The target was an FNIP repeat-containing protein, or possibly one domain of it, from Cafeteriavirus-dependent mavirus. Its binding site spanned a series of strands and their adjoining loops, and the binder was a nanobody.

Target sequence: MTFNVHCFNRFSNDLNITIKFNKIYNVEFPNNTTNIIFGDEFNQPLNKVKWPESLKCVVFGKRFNQTLEKVILPDSVITIIFLGCYNQSLDYVKWPKLLKELFFDDKRFNQPLNFLPESLNLLQFHFRNNNKSKILRESQNIPRYTKVKWGY

Starting nanobody: QVQLQESGGGLVQAGGSLRLSCAASGNILRLIRMGWYRQAPGKEREFVASINLSGNTDYADSVKGRFTISRDNAKNTVYLQMNSLKPEDTAVYYCAVRGLERYDDGLPNSYWGQGTQVTVSS

This is the structural model for those sequences.
Amino acid sequence: MTFNVHCFNRFSNDLNITIKFNKIYNVEFPNNTTNIIFGDEFNQPLNKVKWPESLKCVVFGKRFNQTLEKVILPDSVITIIFLGCYNQSLDYVKWPKLLKELFFDDKRFNQPLNFLPESLNLLQFHFRNNNKSKILRESQNIPRYTKVKWGY
Amino acid sequence: QVQLQESGGGLVQAGGSLRLSCAASGNILRLIRMGWYRQAPGKEREFVASINLSGNTDYADSVKGRFTISRDNAKNTVYLQMNSLKPEDTAVYYCAVRGLERYDDGLPNSYWGQGTQVTVSS
Repeated sequence: MTFNVHCFNRFSNDLNITIKFNKIYNVEFPNNTTNIIFGDEFNQPLNKVKWPESLKCVVFGKRFNQTLEKVILPDSVITIIFLGCYNQSLDYVKWPKLLKELFFDDKRFNQPLNFLPESLNLLQFHFRNNNKSKILRESQNIPRYTKVKWGY
Repeated sequence: QVQLQESGGGLVQAGGSLRLSCAASGNILRLIRMGWYRQAPGKEREFVASINLSGNTDYADSVKGRFTISRDNAKNTVYLQMNSLKPEDTAVYYCAVRGLERYDDGLPNSYWGQGTQVTVSS
């Protein structure tokens, strides 16, 4: 298991952890971890992970496509980003209660989003997403003030 | 805030190659998708290629197979390898980045470089 620590914002004490390999067994995140980036090879279930209490952002990489239905992210999480092929059902995901931003950056994403938290400010999709009509038709309960973006 | 510095433009004969670079500074969450757009004289700016943090790529049909986008996440730098260049590729090429508005701080979620000229002579 390899961790890389990057701090872009010295004023916020951000701590970034990157999971480079397709392994999560016995990972213990430092308590002050603010951002976790799952790298391109990672595709393991996350239902038994002990998440750091300071976690603010989770980024899922190219190959991650495991269900999140039994994953409980801490309520400190404000940003979730899917960079790759993720396309599991989101009907029963327990979203963090203070989630602000949710981003699906793959043209093929096509899952409905019916149980998003009222805190969500931005729901963003790839600007060339192939499934805009399907997602909009099937996502009947996007919170009223959530900004939905499909492009630049 | 994001700062972008493009380089690598120039004059080349048709059939030749150029490699553009764009070094970015800023929060990695502002650099989720990086890419290139171009604007020829008298034309609107058009999409060329983009790549996200995880290597997911997209290309305009007009450059597919000739241009390759790549990024080095350790250096926050995106590259555009342009092969088999045609006079029609002559344009100012702009680096662009797009991220999420992580905070409601009024900052834009996209940023543009100053542009670099590519000229392909026949």

All structures and binding outcomes here were predictions, with no affinity measurements behind them. Residues are numbered sequentially along each chain, not by an antibody scheme. Every substitution was made in the binder and judged against the reference, the best design up to that point.

## P108L

P108L, in CDR3, was predicted to boost binding. Proline had made no lasting contact, whereas leucine lay against target E101, F103 and L122 and formed a backbone hydrogen bond to that glutamate as the binder repositioned. Leucine's hydrophobic reach and its backbone NH, which proline lacks, may both have helped. This variant became the reference.

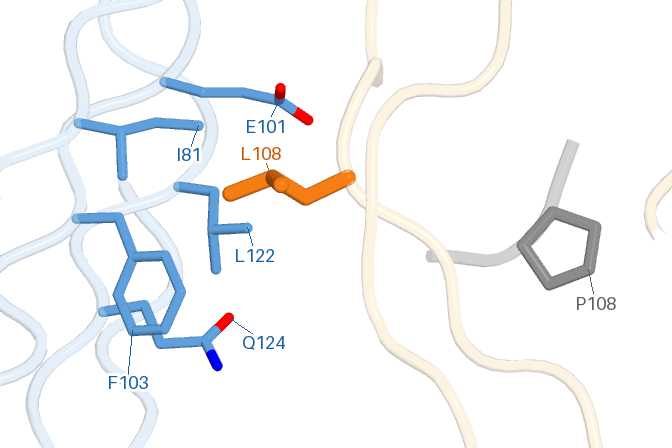
P108L near target E101, F103 and L122, with the old side chain gray and overlaid on the new pose, the new one orange and target residues blue. Here and below, any dashes link polar atoms that lie close in one sampled model; the discussion ignores those that don't recur across predictions.

## S54N

The CDR2 variant S54N ranked far worse. Serine had hydrogen-bonded to target D40 and the K62 backbone while nestling against L83. With asparagine, the binder could not be placed reliably, suggesting that this polar niche suited a small hydroxyl better than a longer amide.

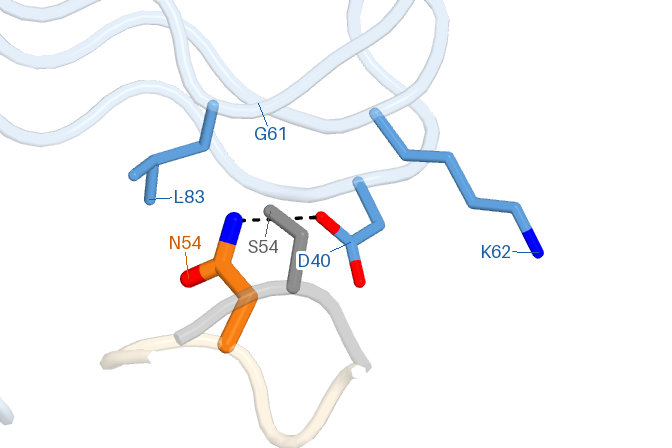
S54N with target D40, G61, K62 and L83.

## D105S

For D105S, in CDR3, the predicted effect was positive. Aspartate had only grazed target K100 and N121, and serine merely brushed target I78, so the contacts did not explain the gain. The substitution was carried forward.

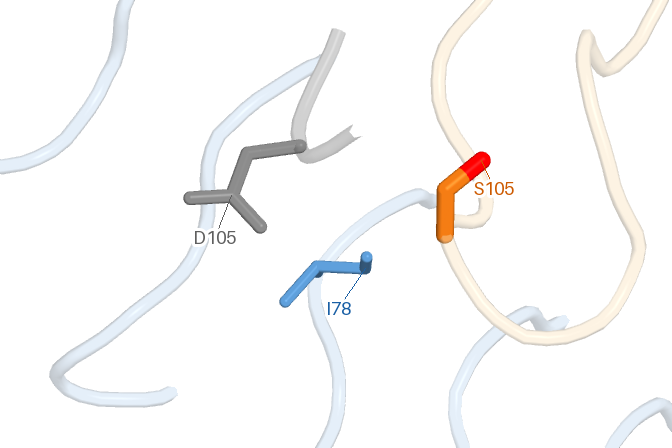
D105S near target I78, with the old binder overlaid on the new pose.

## D104N

D104N left predicted binding essentially unchanged. This CDR3 residue exchanged a marginal contact with target K56 for a hydrogen bond to target D14. A neutral amide suits an acidic neighbor, but the new bond brought no evident advantage, and aspartate stayed.

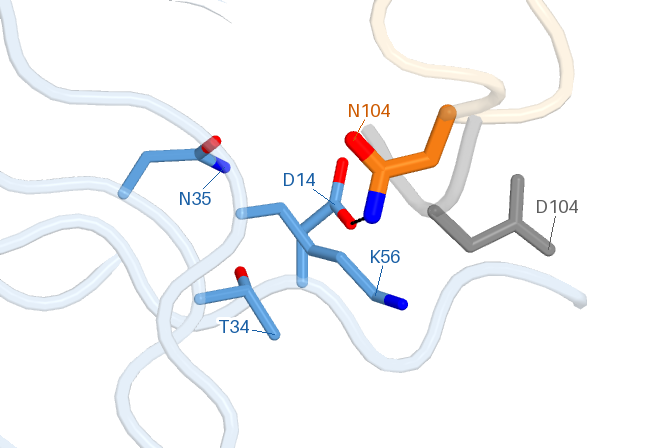
D104N with target D14 and K56.

## L100I and L108I

Together, the CDR3 substitutions L100I and L108I were predicted to diminish binding. Residue 100 moved from target C57 and T79 to T79 and I81, while residue 108 kept its partners. Branching nearer the backbone may have impaired the fit, though neither substitution could be blamed individually.

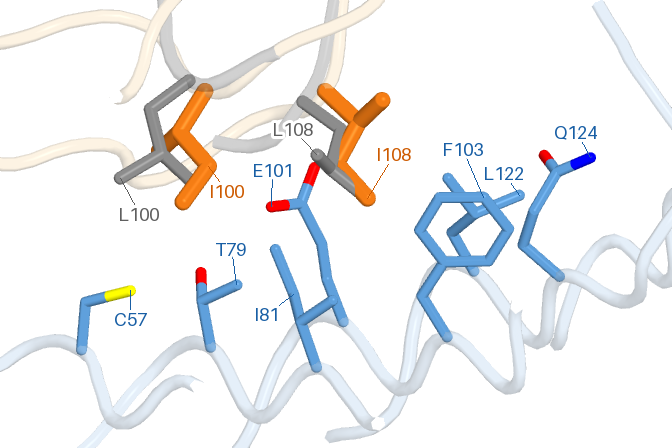
L100I and L108I with target C57, T79, I81, E101, F103 and L122.

## L100Y

L100Y was predicted to bind worse. Tyrosine still touched target T79 but no longer C57, and framework F47 lost contact with target R128. The bulky ring probably fitted this strand surface less well than leucine.

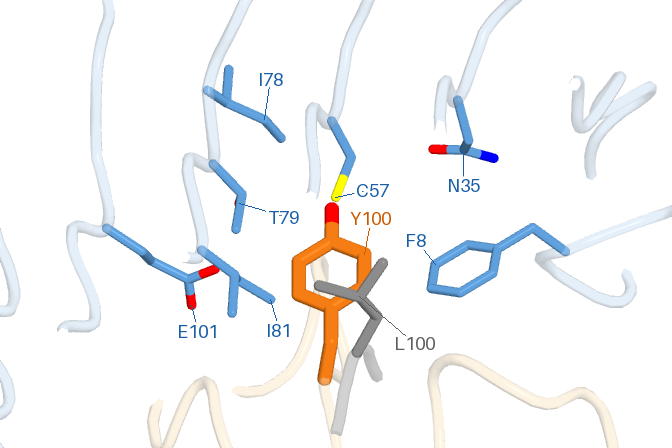
L100Y with target C57, T79 and I81.

## N52V and L100E

Combining N52V in CDR2 with L100E had a strongly negative predicted effect. Asparagine had hydrogen-bonded to the target's L83 backbone and D105, which valine's side chain could not do. Glutamate left target C57 and T79 for Y152 as the binder adopted another orientation. Both the lost polar bonds and the added charge were plausible causes.

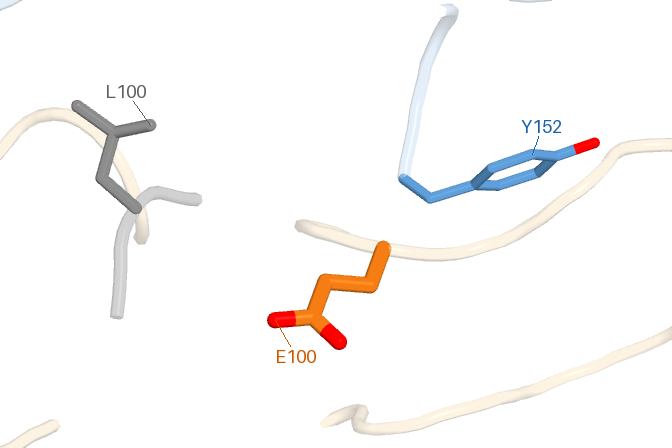
L100E near target Y152, with the old binder overlaid on the new pose.

## Y103L

The CDR3 variant Y103L ranked about level with the reference and was not retained. Tyrosine had rested against target D14, whereas leucine used its backbone to hydrogen-bond to target N35. In this pose, the aromatic ring appeared dispensable.

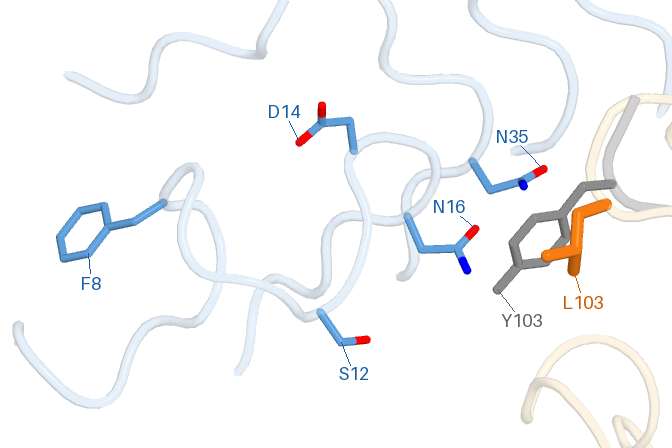
Y103L with target D14 and N35.

## N52W and D104R

N52W with D104R was predicted to bind far worse, and no dependable binding geometry emerged. Tryptophan replaced the compact asparagine bonded to target L83 and D105, while arginine reversed a charge near target K56. Crowding at position 52 was a likely contributor, but was not tested alone.

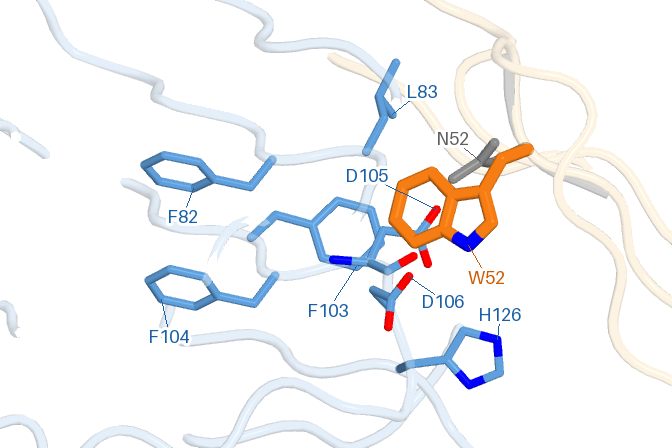
N52W overlaid on the earlier design's pose, near target L83, F103 and D105.

## L108P

Restoring proline through L108P ranked worse. The contacts with target E101, F103 and L122 disappeared and the binder moved. Binder G106 also lost its backbone bond to target T79, and binder L107 its contact with target E101, suggesting that leucine at 108 helped seat the neighboring loop.

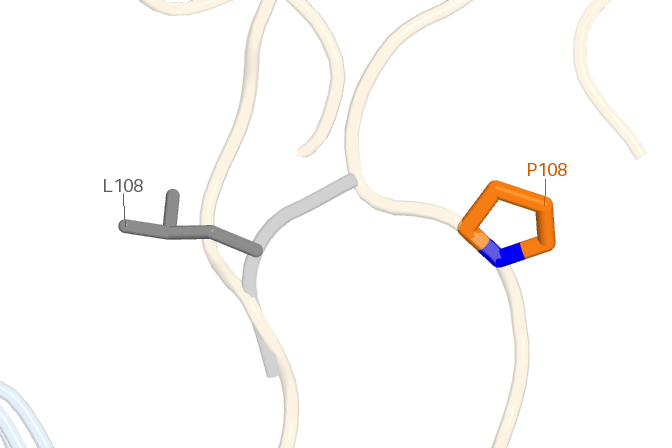
L108P with the old binder overlaid on the new pose and no target residue close enough to draw.

## N27D and V97Y

The predicted effect of N27D in CDR1 plus V97Y in CDR3 was negative. Residue 27 left target F8 for R10 and a hydrogen bond to N16, while residue 97 remained at the fringe of target Y152. These contacts offered no clear reason for the decline.

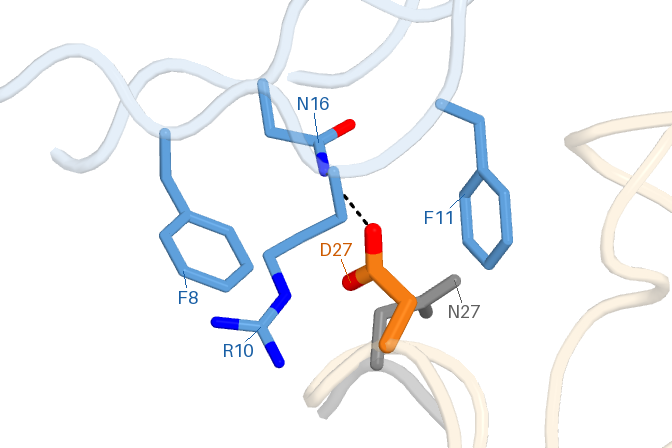
N27D with target F8, R10 and N16.

## L29V and R98G

L29V in CDR1 with R98G in CDR3 was predicted to boost binding greatly. Valine kept leucine's contacts with target N35 and I37 and added C57. Arginine had hydrogen-bonded to target Q124 and touched Y152, but its positive charge lay close to target K149. Glycine instead formed a backbone hydrogen bond to that lysine.

The binder resettled, with its N27 bonding to target D14 and N16 and its F47 meeting target Y152, although bonds to target D106 and K107 were lost. Relief of charge repulsion and a closer fit may both have contributed, but their shares could not be separated. The pair was carried into the new reference.

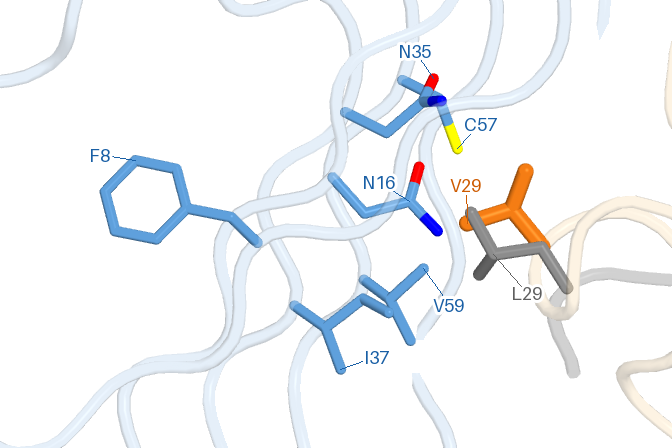
L29V with target N35, I37 and C57.

## R33S and E101D

R33S in CDR1 with E101D in CDR3 ranked far worse. Binder R33 had formed a salt bridge with target D105, whereas serine bonded to target Y152. Binder E101 had paired with target K147 and made backbone bonds to K149 and Y152, but the shorter aspartate held no stable contact. The binder shifted, and its V29 and I32 lost hydrophobic contacts. Keeping the negative charge had not preserved the glutamate's role, though R33S may have helped dislodge it.

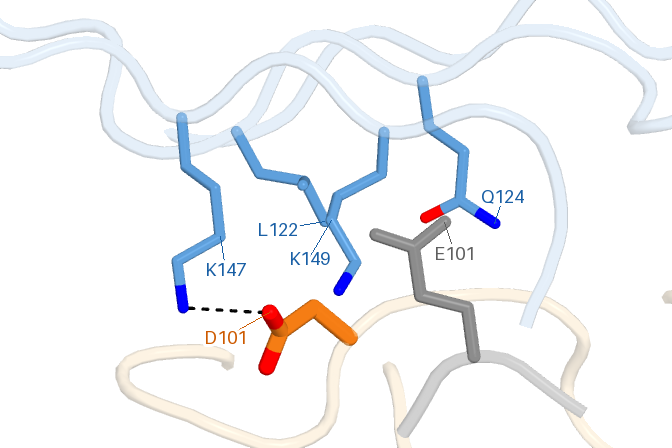
E101D near target K147 and K149, with the old binder overlaid on the new pose.

## Y103P

Y103P was predicted to diminish binding. In the current pose, tyrosine hydrogen-bonded to target E101 and lay against L122, and proline kept only the latter contact. Backbone bonds from binder G98 and E101 also vanished, as did the salt bridge between binder D58 and target R128. Proline's rigidity may have distorted CDR3, since leucine had been tolerated here, albeit in an earlier pose.

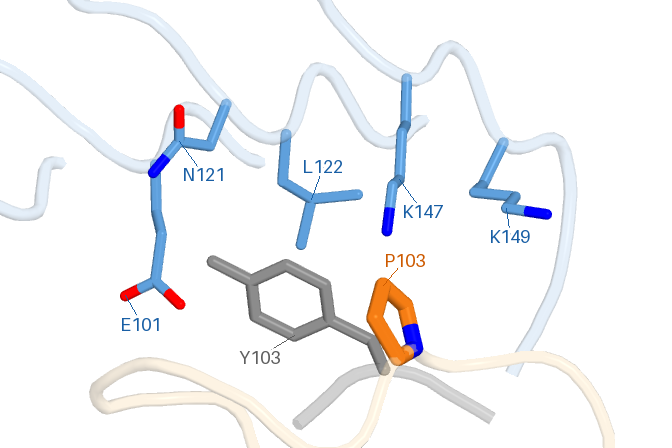
Y103P with target E101 and L122.

## R33L and S54W

R33L plus S54W was predicted to bind far worse, leaving the binder's position uncertain. Leucine could not form arginine's salt bridge to target D105, and tryptophan probably overfilled the niche between target D40, K62 and L83. Either could have destabilized the complex.

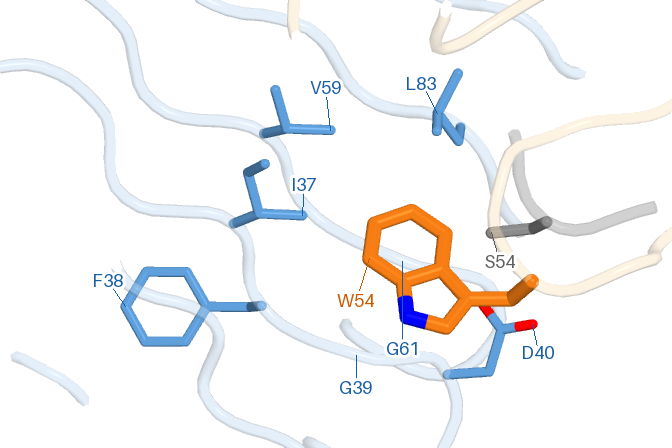
S54W with target D40, G61 and L83.

## R33L and S54T

Pairing R33L with S54T also had a strongly negative predicted effect. Leucine touched target Y152 instead of D105. Threonine stayed in the niche but lost the hydrogen bond to target D40, despite retaining a hydroxyl. As the binder moved, its G98 and L100 lost backbone bonds to the target. Even a modest change at 54 thus fared poorly alongside R33L, though the individual effects remained unresolved.

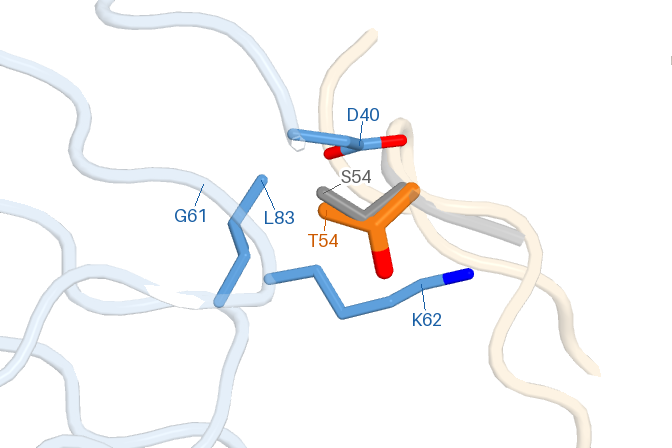
S54T with target D40, G61, K62 and L83.

## What the predictions favored

The best design carried L29V, R98G, D105S and P108L. It ranked far better than the start and had a confidently modelled interface.

Final nanobody: QVQLQESGGGLVQAGGSLRLSCAASGNIVRLIRMGWYRQAPGKEREFVASINLSGNTDYADSVKGRFTISRDNAKNTVYLQMNSLKPEDTAVYYCAVGGLERYDSGLLNSYWGQGTQVTVSS

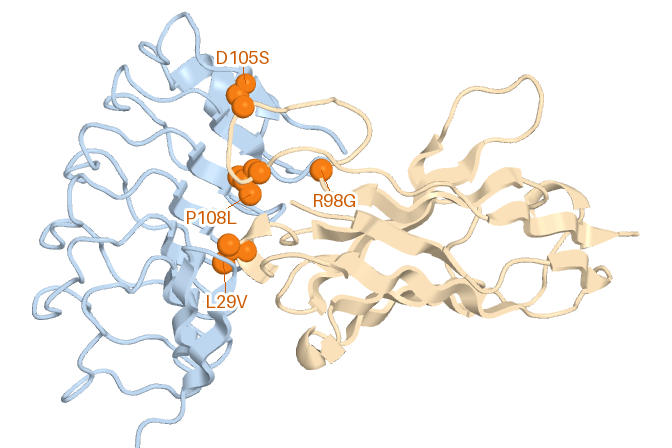
The final complex, with the target pale blue, the binder pale orange and side chains that differ from the start as orange spheres.

The predictions favored aliphatic side chains over the target's strands: binder V29 against target I37 and C57, I32 against V59, I81 and F103, and L107 and L108 across T79 and its neighbors. Leucine at 108 had the most direct support, having been both introduced and removed.

Polar groups surrounded this core. The favored binder placed a small hydroxyl, S54, at target D40 and a compact amide, N52, at target L83 and D105. Binder R33, D58 and E101 supplied opposite charges for target D105, R128 and K147, respectively, although R33, N52 and E101 were changed only in pairs and D58 not at all. Binder G98, L100 and E101 secured target K149 and Y152 through backbone bonds.

The predictions argued against proline at binder 103 or 108, larger residues at 54 and tyrosine at 100 in the pose tested. More tentatively, they disfavored enlarging residue 52, removing R33, shortening binder E101 or placing a positive charge beside target K149.